# Fitting a minibinder to the strand edge of a MaoC family protein

This site on a bacterial MaoC family protein posed a mixed chemical problem. A strand offered backbone groups for hydrogen bonding, while hydrophobic side chains, charged residues and glycines lay close together beside it. A binder had to cover the greasy parts without leaving the polar groups short of partners.

Target sequence: MAEVIDVGFEAKVTVQVTDKMIQQFAELSGDHNPIHLNDEYASKTRFGRRIAHGMIVGALISRALVDGIGQGGIYLAQNMKFVNPVFVDDTIVITIKITGLRKEKGIATVETNVAKVNGDVVVKGDAVIMMSSTGPTGI

Starting minibinder, 84 residues: QTFEFNFESLARKYLKDDNPELYREVLRAARRFQRFMRRIGGKPEDYRLFYNLLLEALRRYKENGGDAELLRRDLKKIMRRFEQ

Predicted complex (target, then binder):
Amino acid sequence: MAEVIDVGFEAKVTVQVTDKMIQQFAELSGDHNPIHLNDEYASKTRFGRRIAHGMIVGALISRALVDGIGQGGIYLAQNMKFVNPVFVDDTIVITIKITGLRKEKGIATVETNVAKVNGDVVVKGDAVIMMSSTGPTGI
Amino acid sequence: QTFEFNFESLARKYLKDDNPELYREVLRAARRFQRFMRRIGGKPEDYRLFYNLLLEALRRYKENGGDAELLRRDLKKIMRRFEQ
Repeated sequence: MAEVIDVGFEAKVTVQVTDKMIQQFAELSGDHNPIHLNDEYASKTRFGRRIAHGMIVGALISRALVDGIGQGGIYLAQNMKFVNPVFVDDTIVITIKITGLRKEKGIATVETNVAKVNGDVVVKGDAVIMMSSTGPTGI
Repeated sequence: QTFEFNFESLARKYLKDDNPELYREVLRAARRFQRFMRRIGGKPEDYRLFYNLLLEALRRYKENGGDAELLRRDLKKIMRRFEQ
């Protein structure tokens, strides 16, 4: 299947951010900030509870791009503004939307916004992706 | 986790102002597709294929002067491909 994606393409991924994800991300990244890992520490902060690493949301955006647009794309840029925290076990909705295409280069500009299921904004962001020209069969 | 594609935005681009009845027909088909995919555990590749087939059908509709019967025929073929 060839790349037929156009401006206005939109997909959503709904995912729960679990304690297991937080523990695995801390191990992977080495980011052991107690705001993410220690209930007593977090209880004394303005958040009152443990929060997920902001970059877990970034990793999930990357997954949503693959699920929506397809494999083989190359990340060229990602901007993210972190608006509200994600607490342990919160469910988030990642929305990706193609807002621009540079057809001659195969480059897409993509909104990458994230909200909790209750509507609270988590991330305002955008990405620049070089898309695969061969689609799903382009090994 | 779950995922969905915005078929409403796609259909709206081609149909909402041009043929509101056909717009609603496409939305019903897209909802039927999504329900079927959830039942069988459809993968992102299945959703992308449906999106691309629908986009192609909508482009043909426009290129043929807004031929509603062409789109209905194309949509029926698309739905059969997935639901067997």

All structures and binding effects described here were computed, not measured.

The binder's first strand paired with the target strand running from E10 to T14, and its third helix lay against the target's N-terminal region and the helix end around D67. Each candidate was made from the running best, initially the starting design, and compared with it. Residues below belong to the binder unless assigned to the target.

## The paired strand and the helices beside it

After T2→H and R48→I, the binder was predicted to hold the target more loosely than the running best did. T2 had paired its backbone with target T14, while R48 had hydrogen-bonded to the backbone of target V66 and D67. An isoleucine side chain cannot donate such bonds, a plausible cost, but the candidate had no reliable pose and neither edit was isolated.

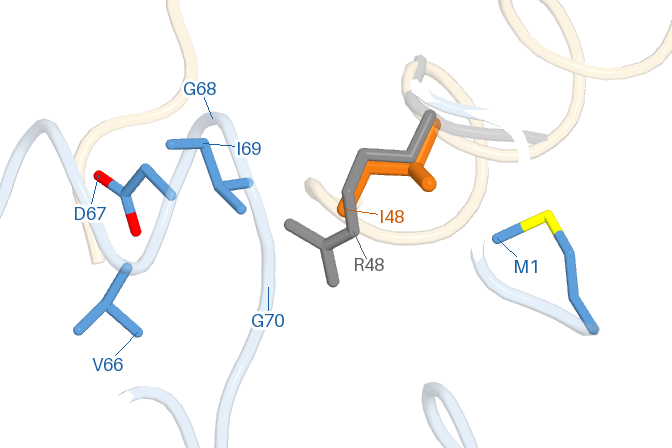
R48→I laid onto the earlier pose, with the old side chain gray, the new one orange, and target residues including V66, D67 and G68 blue. Only one of the repeated predictions is pictured each time, with dashes for its possible hydrogen bonds; the text counts only contacts that most of the models share.

For predicted binding, S9→P with L55→V was highly beneficial. Position 9, in the first helix, only grazed target G8 before and after. In the third helix, V55 settled against target V4, which leucine had merely brushed. Q1 and F3 also gained packing on target V13 and D67 respectively, though R48 lost target I69. The shorter valine may have allowed closer seating, but proline could also have contributed. Both edits were carried forward.

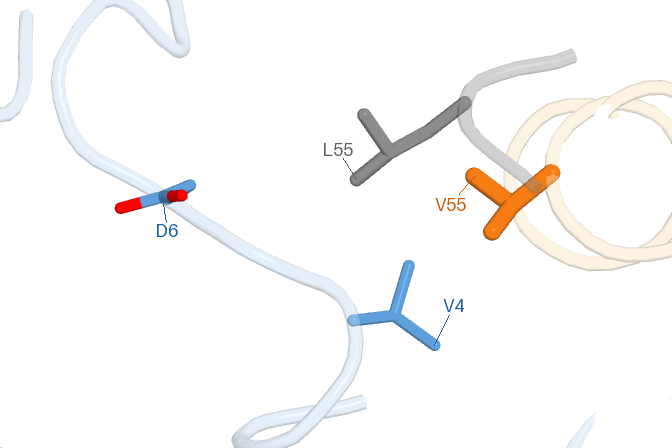
L55→V beside target V4 and D6.

The P44→M candidate was expected to bind less avidly than the running best. In the third helix, methionine kept proline's contact with target D67 and added target G68. However, F3 lost target D67, F5 lost target G68, and R48 lost its bond to target V66. The longer side chain apparently gained ground at its neighbors' expense.

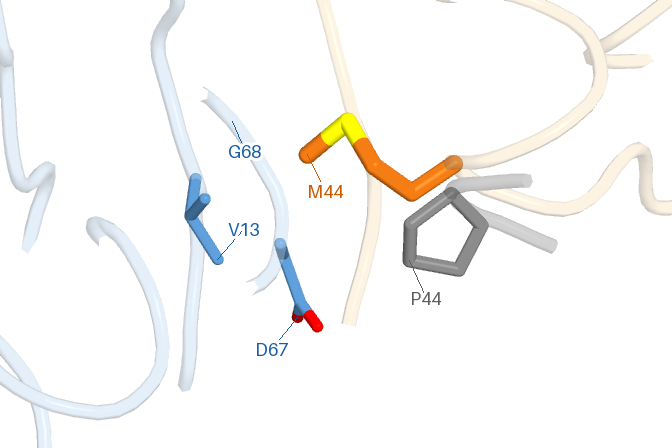
P44→M beside target V13, D67 and G68.

Introduced into this binder, T2→S was a neutral edit for modelled binding. Serine kept the hydrogen bond with target T14. Because that bond joined backbone to backbone, threonine's extra methyl group probably mattered little.

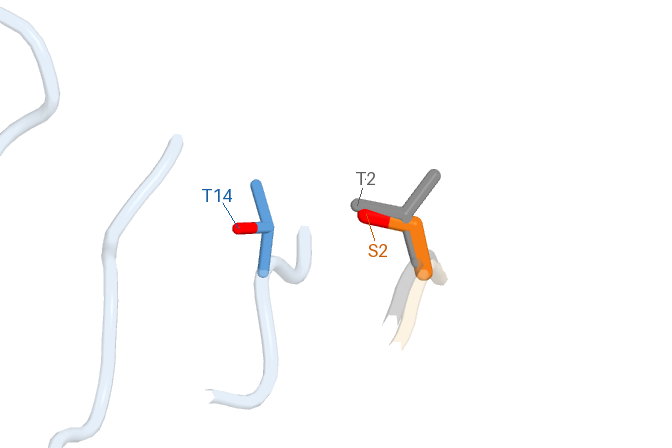
T2→S opposite target T14.

With E4→F and N6→R, predicted affinity was far lower than that of the running best. E4 had paired with the backbone of target K12, and N6 had both hydrogen-bonded to and rested against target E10. Arginine might seem a natural partner for that glutamate, yet it may have fitted less well than the compact asparagine. No trustworthy pose emerged to show which edit did the harm.

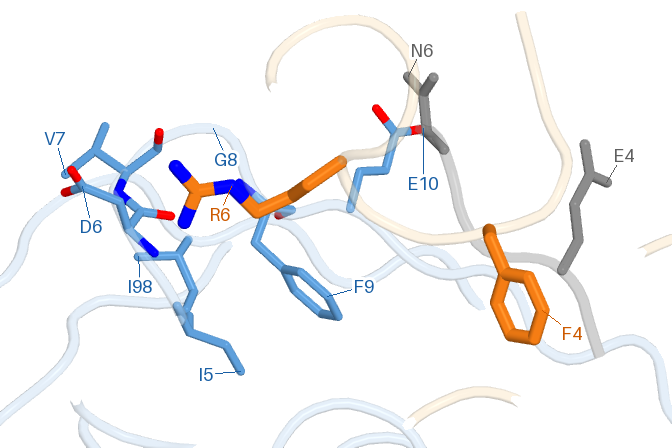
E4→F and N6→R laid onto the earlier pose, near target D6, F9 and E10.

When L49→G and V55→L were made, computed recognition of the target deteriorated. L49 had only skimmed target I139, and glycine made no stable contact. The restored leucine still lay against target V4, but Y51 lost its contact there. Either crowding by leucine or loosening of the helix by glycine could have been responsible.

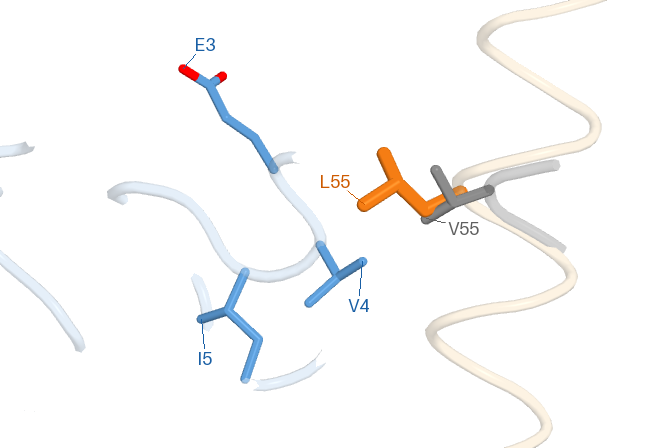
V55→L beside target E3, V4 and I5.

## Between the target's strand and helix end

After F3→P, the binder's predicted grip was far looser than that of the running best. The phenyl ring had bridged target V13 and D67, whereas proline scarcely reached target K12, and Q1 lost target V13 as well. Proline removed the bridge and probably also distorted the strand, since its ring restricts the backbone.

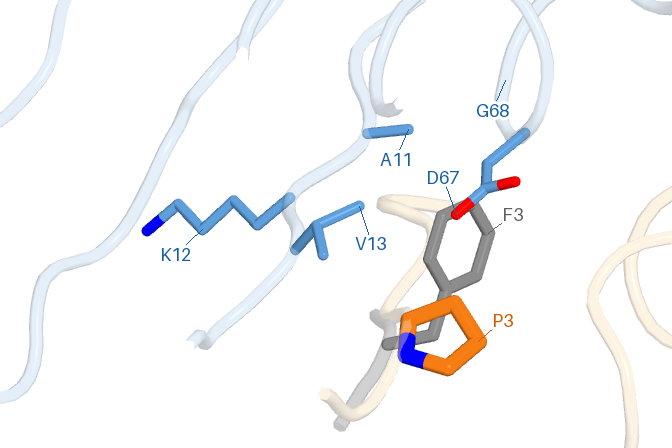
F3→P near target K12, V13 and D67.

As far as modelled binding went, R48→S with E56→L was severely detrimental. Serine only brushed target D67 and G68, giving up arginine's bonds to the target backbone. L56 reached target P136, G138 and I139, where glutamate had made no lasting contact, and nearby helix residues also met target P136. This new packing on the target's tail apparently could not replace what was lost.

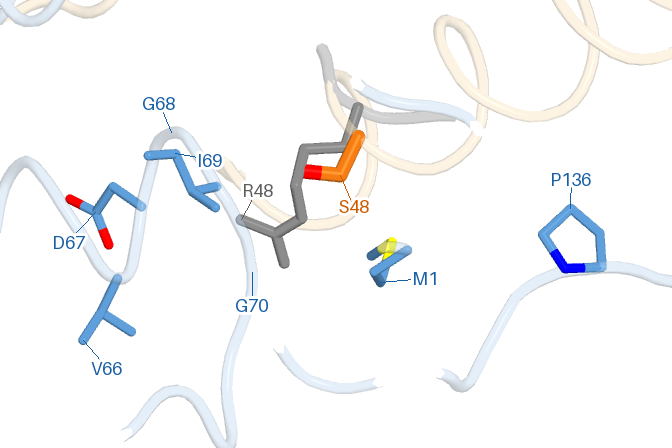
R48→S near target V66, D67, G68 and P136.

The F5→Y candidate was predicted to bind less avidly than the running best. Tyrosine stayed against target F9 and A11 but exchanged packing on target G68 for a hydrogen bond to its backbone. A hydroxyl must shed water to enter an interface, and the new bond may not have repaid that cost.

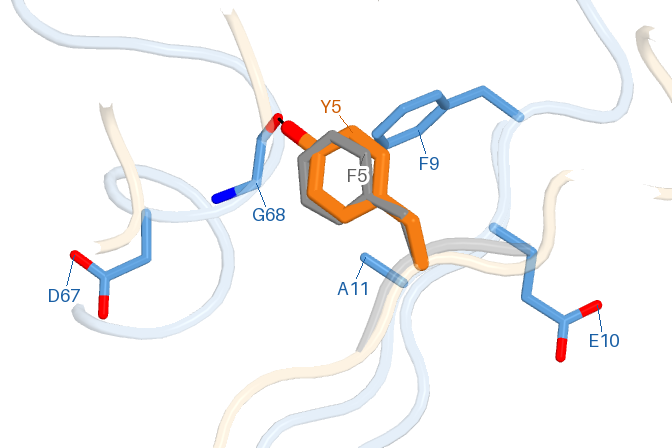
F5→Y among target F9, A11 and G68.

Introduced together, E4→S and R48→N were a large setback for predicted binding, and the candidate could not be placed with confidence. Serine could in principle have kept the backbone pairing with target K12. Asparagine lacked arginine's reach and charge, so loss of the bonds to target V66 and D67 seemed the likelier cause.

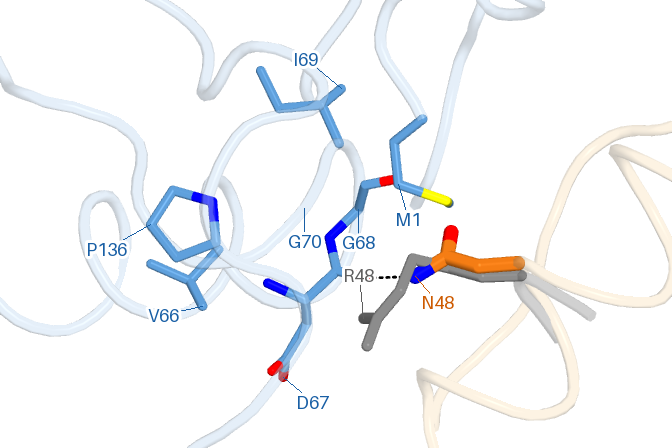
R48→N near target V66, D67 and G70.

For Y51→V with R59→N, computed affinity fell far below that of the running best. Y51 had covered target V4 and F9, while R59 had only lightly touched target E3 and V4. Valine was perhaps too small to span the hydrophobic patch, although the paired edits and an uncertain pose left this unproven.

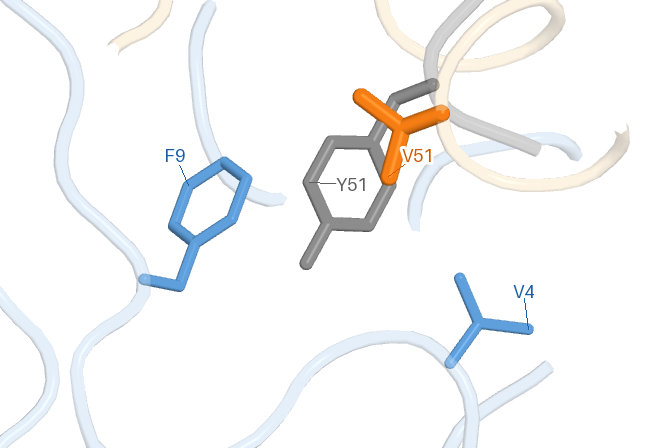
Y51→V beside target V4 and F9.

Once E4→F and R48→K were made, recognition was predicted to deteriorate sharply, with no dependable pose. Lysine kept the positive charge but lacked the branched guanidinium group that can donate hydrogen bonds to neighboring carbonyls, such as those of target V66 and D67. However, E4→F had already appeared in a much weaker candidate, so lysine could not take the blame alone.

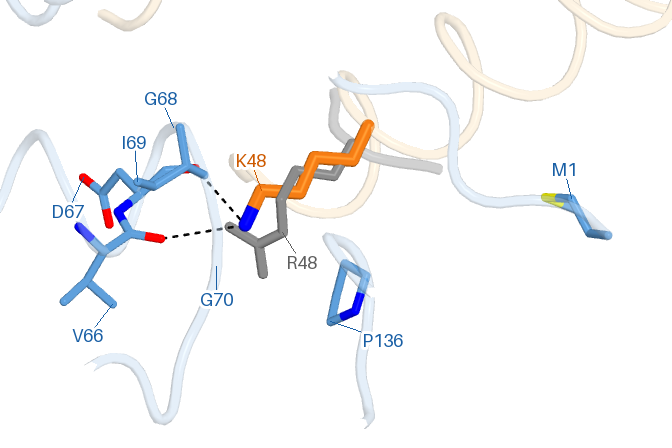
R48→K near target V66, D67 and G68.

## The target's N-terminal region and the adjoining strand

After N52→R, the binder was modelled to hold the target more tightly than the running best did. This third-helix position shifted its packing from target M1 to target V4. Arginine's long aliphatic stem may have suited the valine, and no new salt bridge was seen. The edit was carried forward.

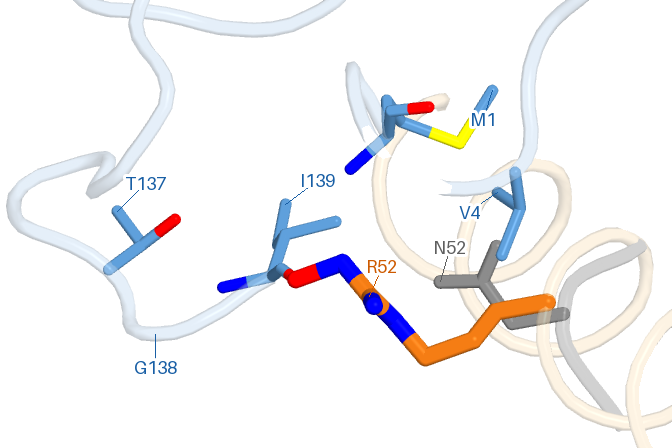
N52→R near target M1 and V4.

In terms of predicted binding, F5→I with R59→D was beneficial. I5 kept target F9 but released target A11 and G68, both of which F3 took up. Q1 gained target V15, while R48 lost target G68 and position 59 lost a hydrogen bond to the backbone of target E3. The smaller residue at position 5 may have made room for F3, though neither edit was tested alone. Both joined the running best.

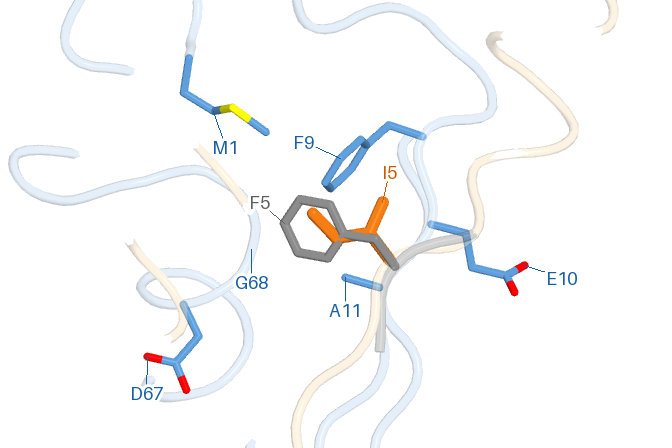
F5→I among target F9, A11 and G68.

The candidate with F3→H and R48→V was expected to bind far less avidly than the running best, and its pose was unresolved. F3 had nestled among target A11, V13, D67 and G68, and R48 had bonded to the target's helix end. A more polar ring and a short nonpolar side chain plausibly weakened both attachments.

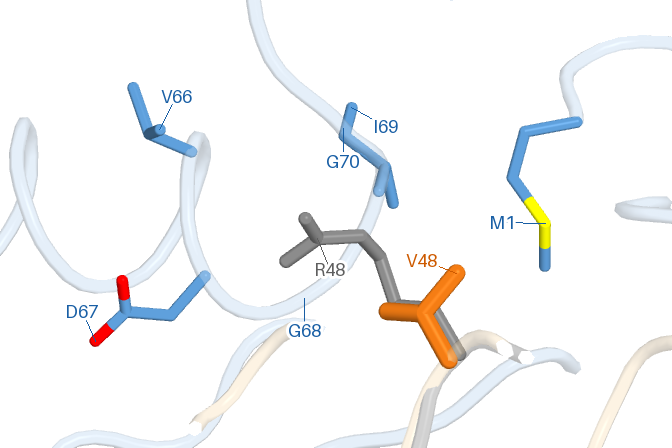
R48→V near target M1, V66 and D67.

Introduced into the running best, E4→S and D18→P were neutral for computed binding and were not retained. S4 preserved the backbone bond with target K12, and position 18 made no persistent contact in either form. This tolerance suggested that R48→N had driven the earlier loss when paired with E4→S.

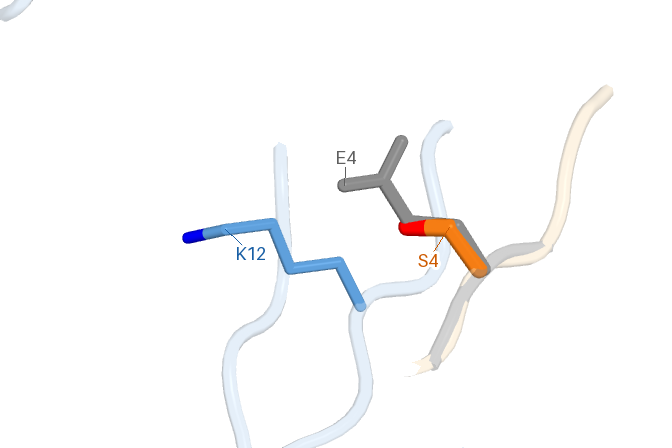
E4→S opposite target K12.

With F3→N and Y51→E, predicted affinity was far lower than that of the running best. The edits removed the ring beside target A11 and V13 and the ring covering target M1, V4 and F9. Polar replacements presumably suited these greasy surfaces poorly, but no reliable pose showed the details.

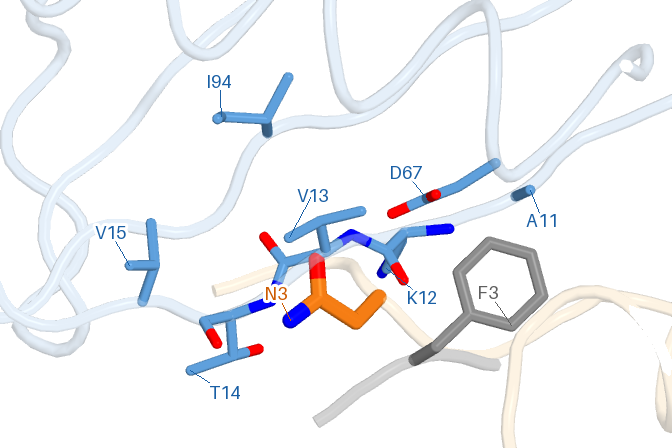
F3→N laid onto the earlier pose, near target A11, V13 and D67.

When F3→I and R52→N were made, modelled recognition deteriorated. Isoleucine kept target V13 and D67 but lost target A11 and G68. N52 lay against target V4, which R52 had by then only grazed. Q1 gained packing on target R63, while R48 and Y51 lost target M1. Reduced coverage at position 3 and reversal of the favorable edit at 52 could both have contributed.

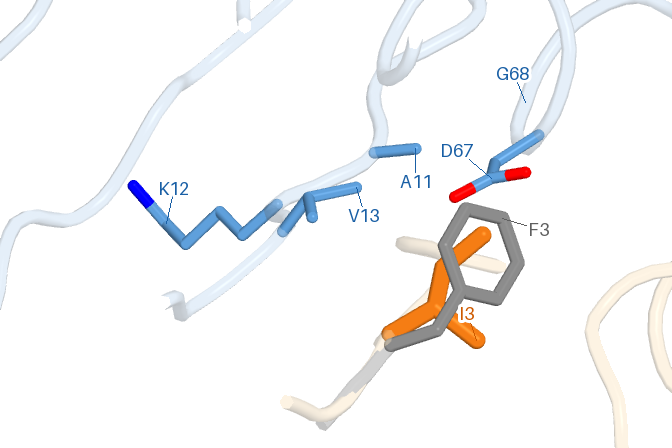
F3→I among target A11, V13, D67 and G68.

## The whole interface

The best design overall carried F5→I, S9→P, N52→R, L55→V and R59→D. It was predicted to bind far better than the start, with a confidently modelled interface.

Final sequence: QTFEINFEPLARKYLKDDNPELYREVLRAARRFQRFMRRIGGKPEDYRLFYRLLVEALDRYKENGGDAELLRRDLKKIMRRFEQ

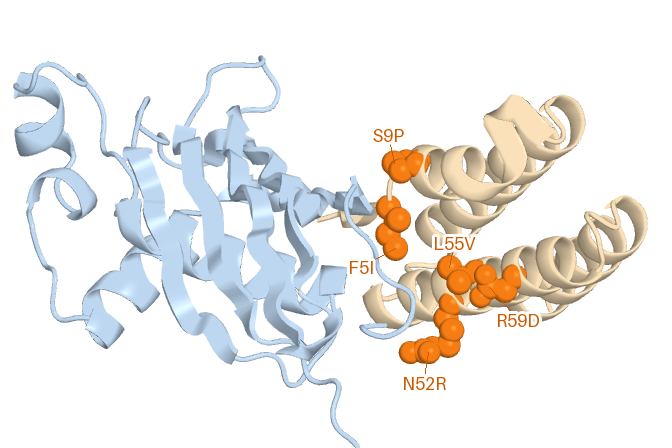
The final complex, with the target pale blue, the binder pale orange and side chains that differ from the start as orange spheres.

The predictions favored backbone pairing from binder positions 2, 4 and 6 to target T14, K12 and E10, with serine tolerated at 2 and 4. They favored phenylalanine at 3 between the target's strand and helix, tyrosine at 51 over target M1, V4 and F9, and arginine at 48 reaching the backbone of target V66 and D67. Every candidate that replaced one of these three fared worse, although 48 and 51 were never edited alone. At the margins, Q1 hydrogen-bonded to target R63 and K13 formed a salt bridge with target D6.

Around this core, the models preferred proline at 44 and arginine at 52, along with compact hydrophobic residues at 5 and 55, each of which arrived with a second edit. They disfavored proline at 3, tyrosine at 5, methionine at 44, and candidates that shortened R48 or traded the rings at 3 and 51 for small or polar side chains.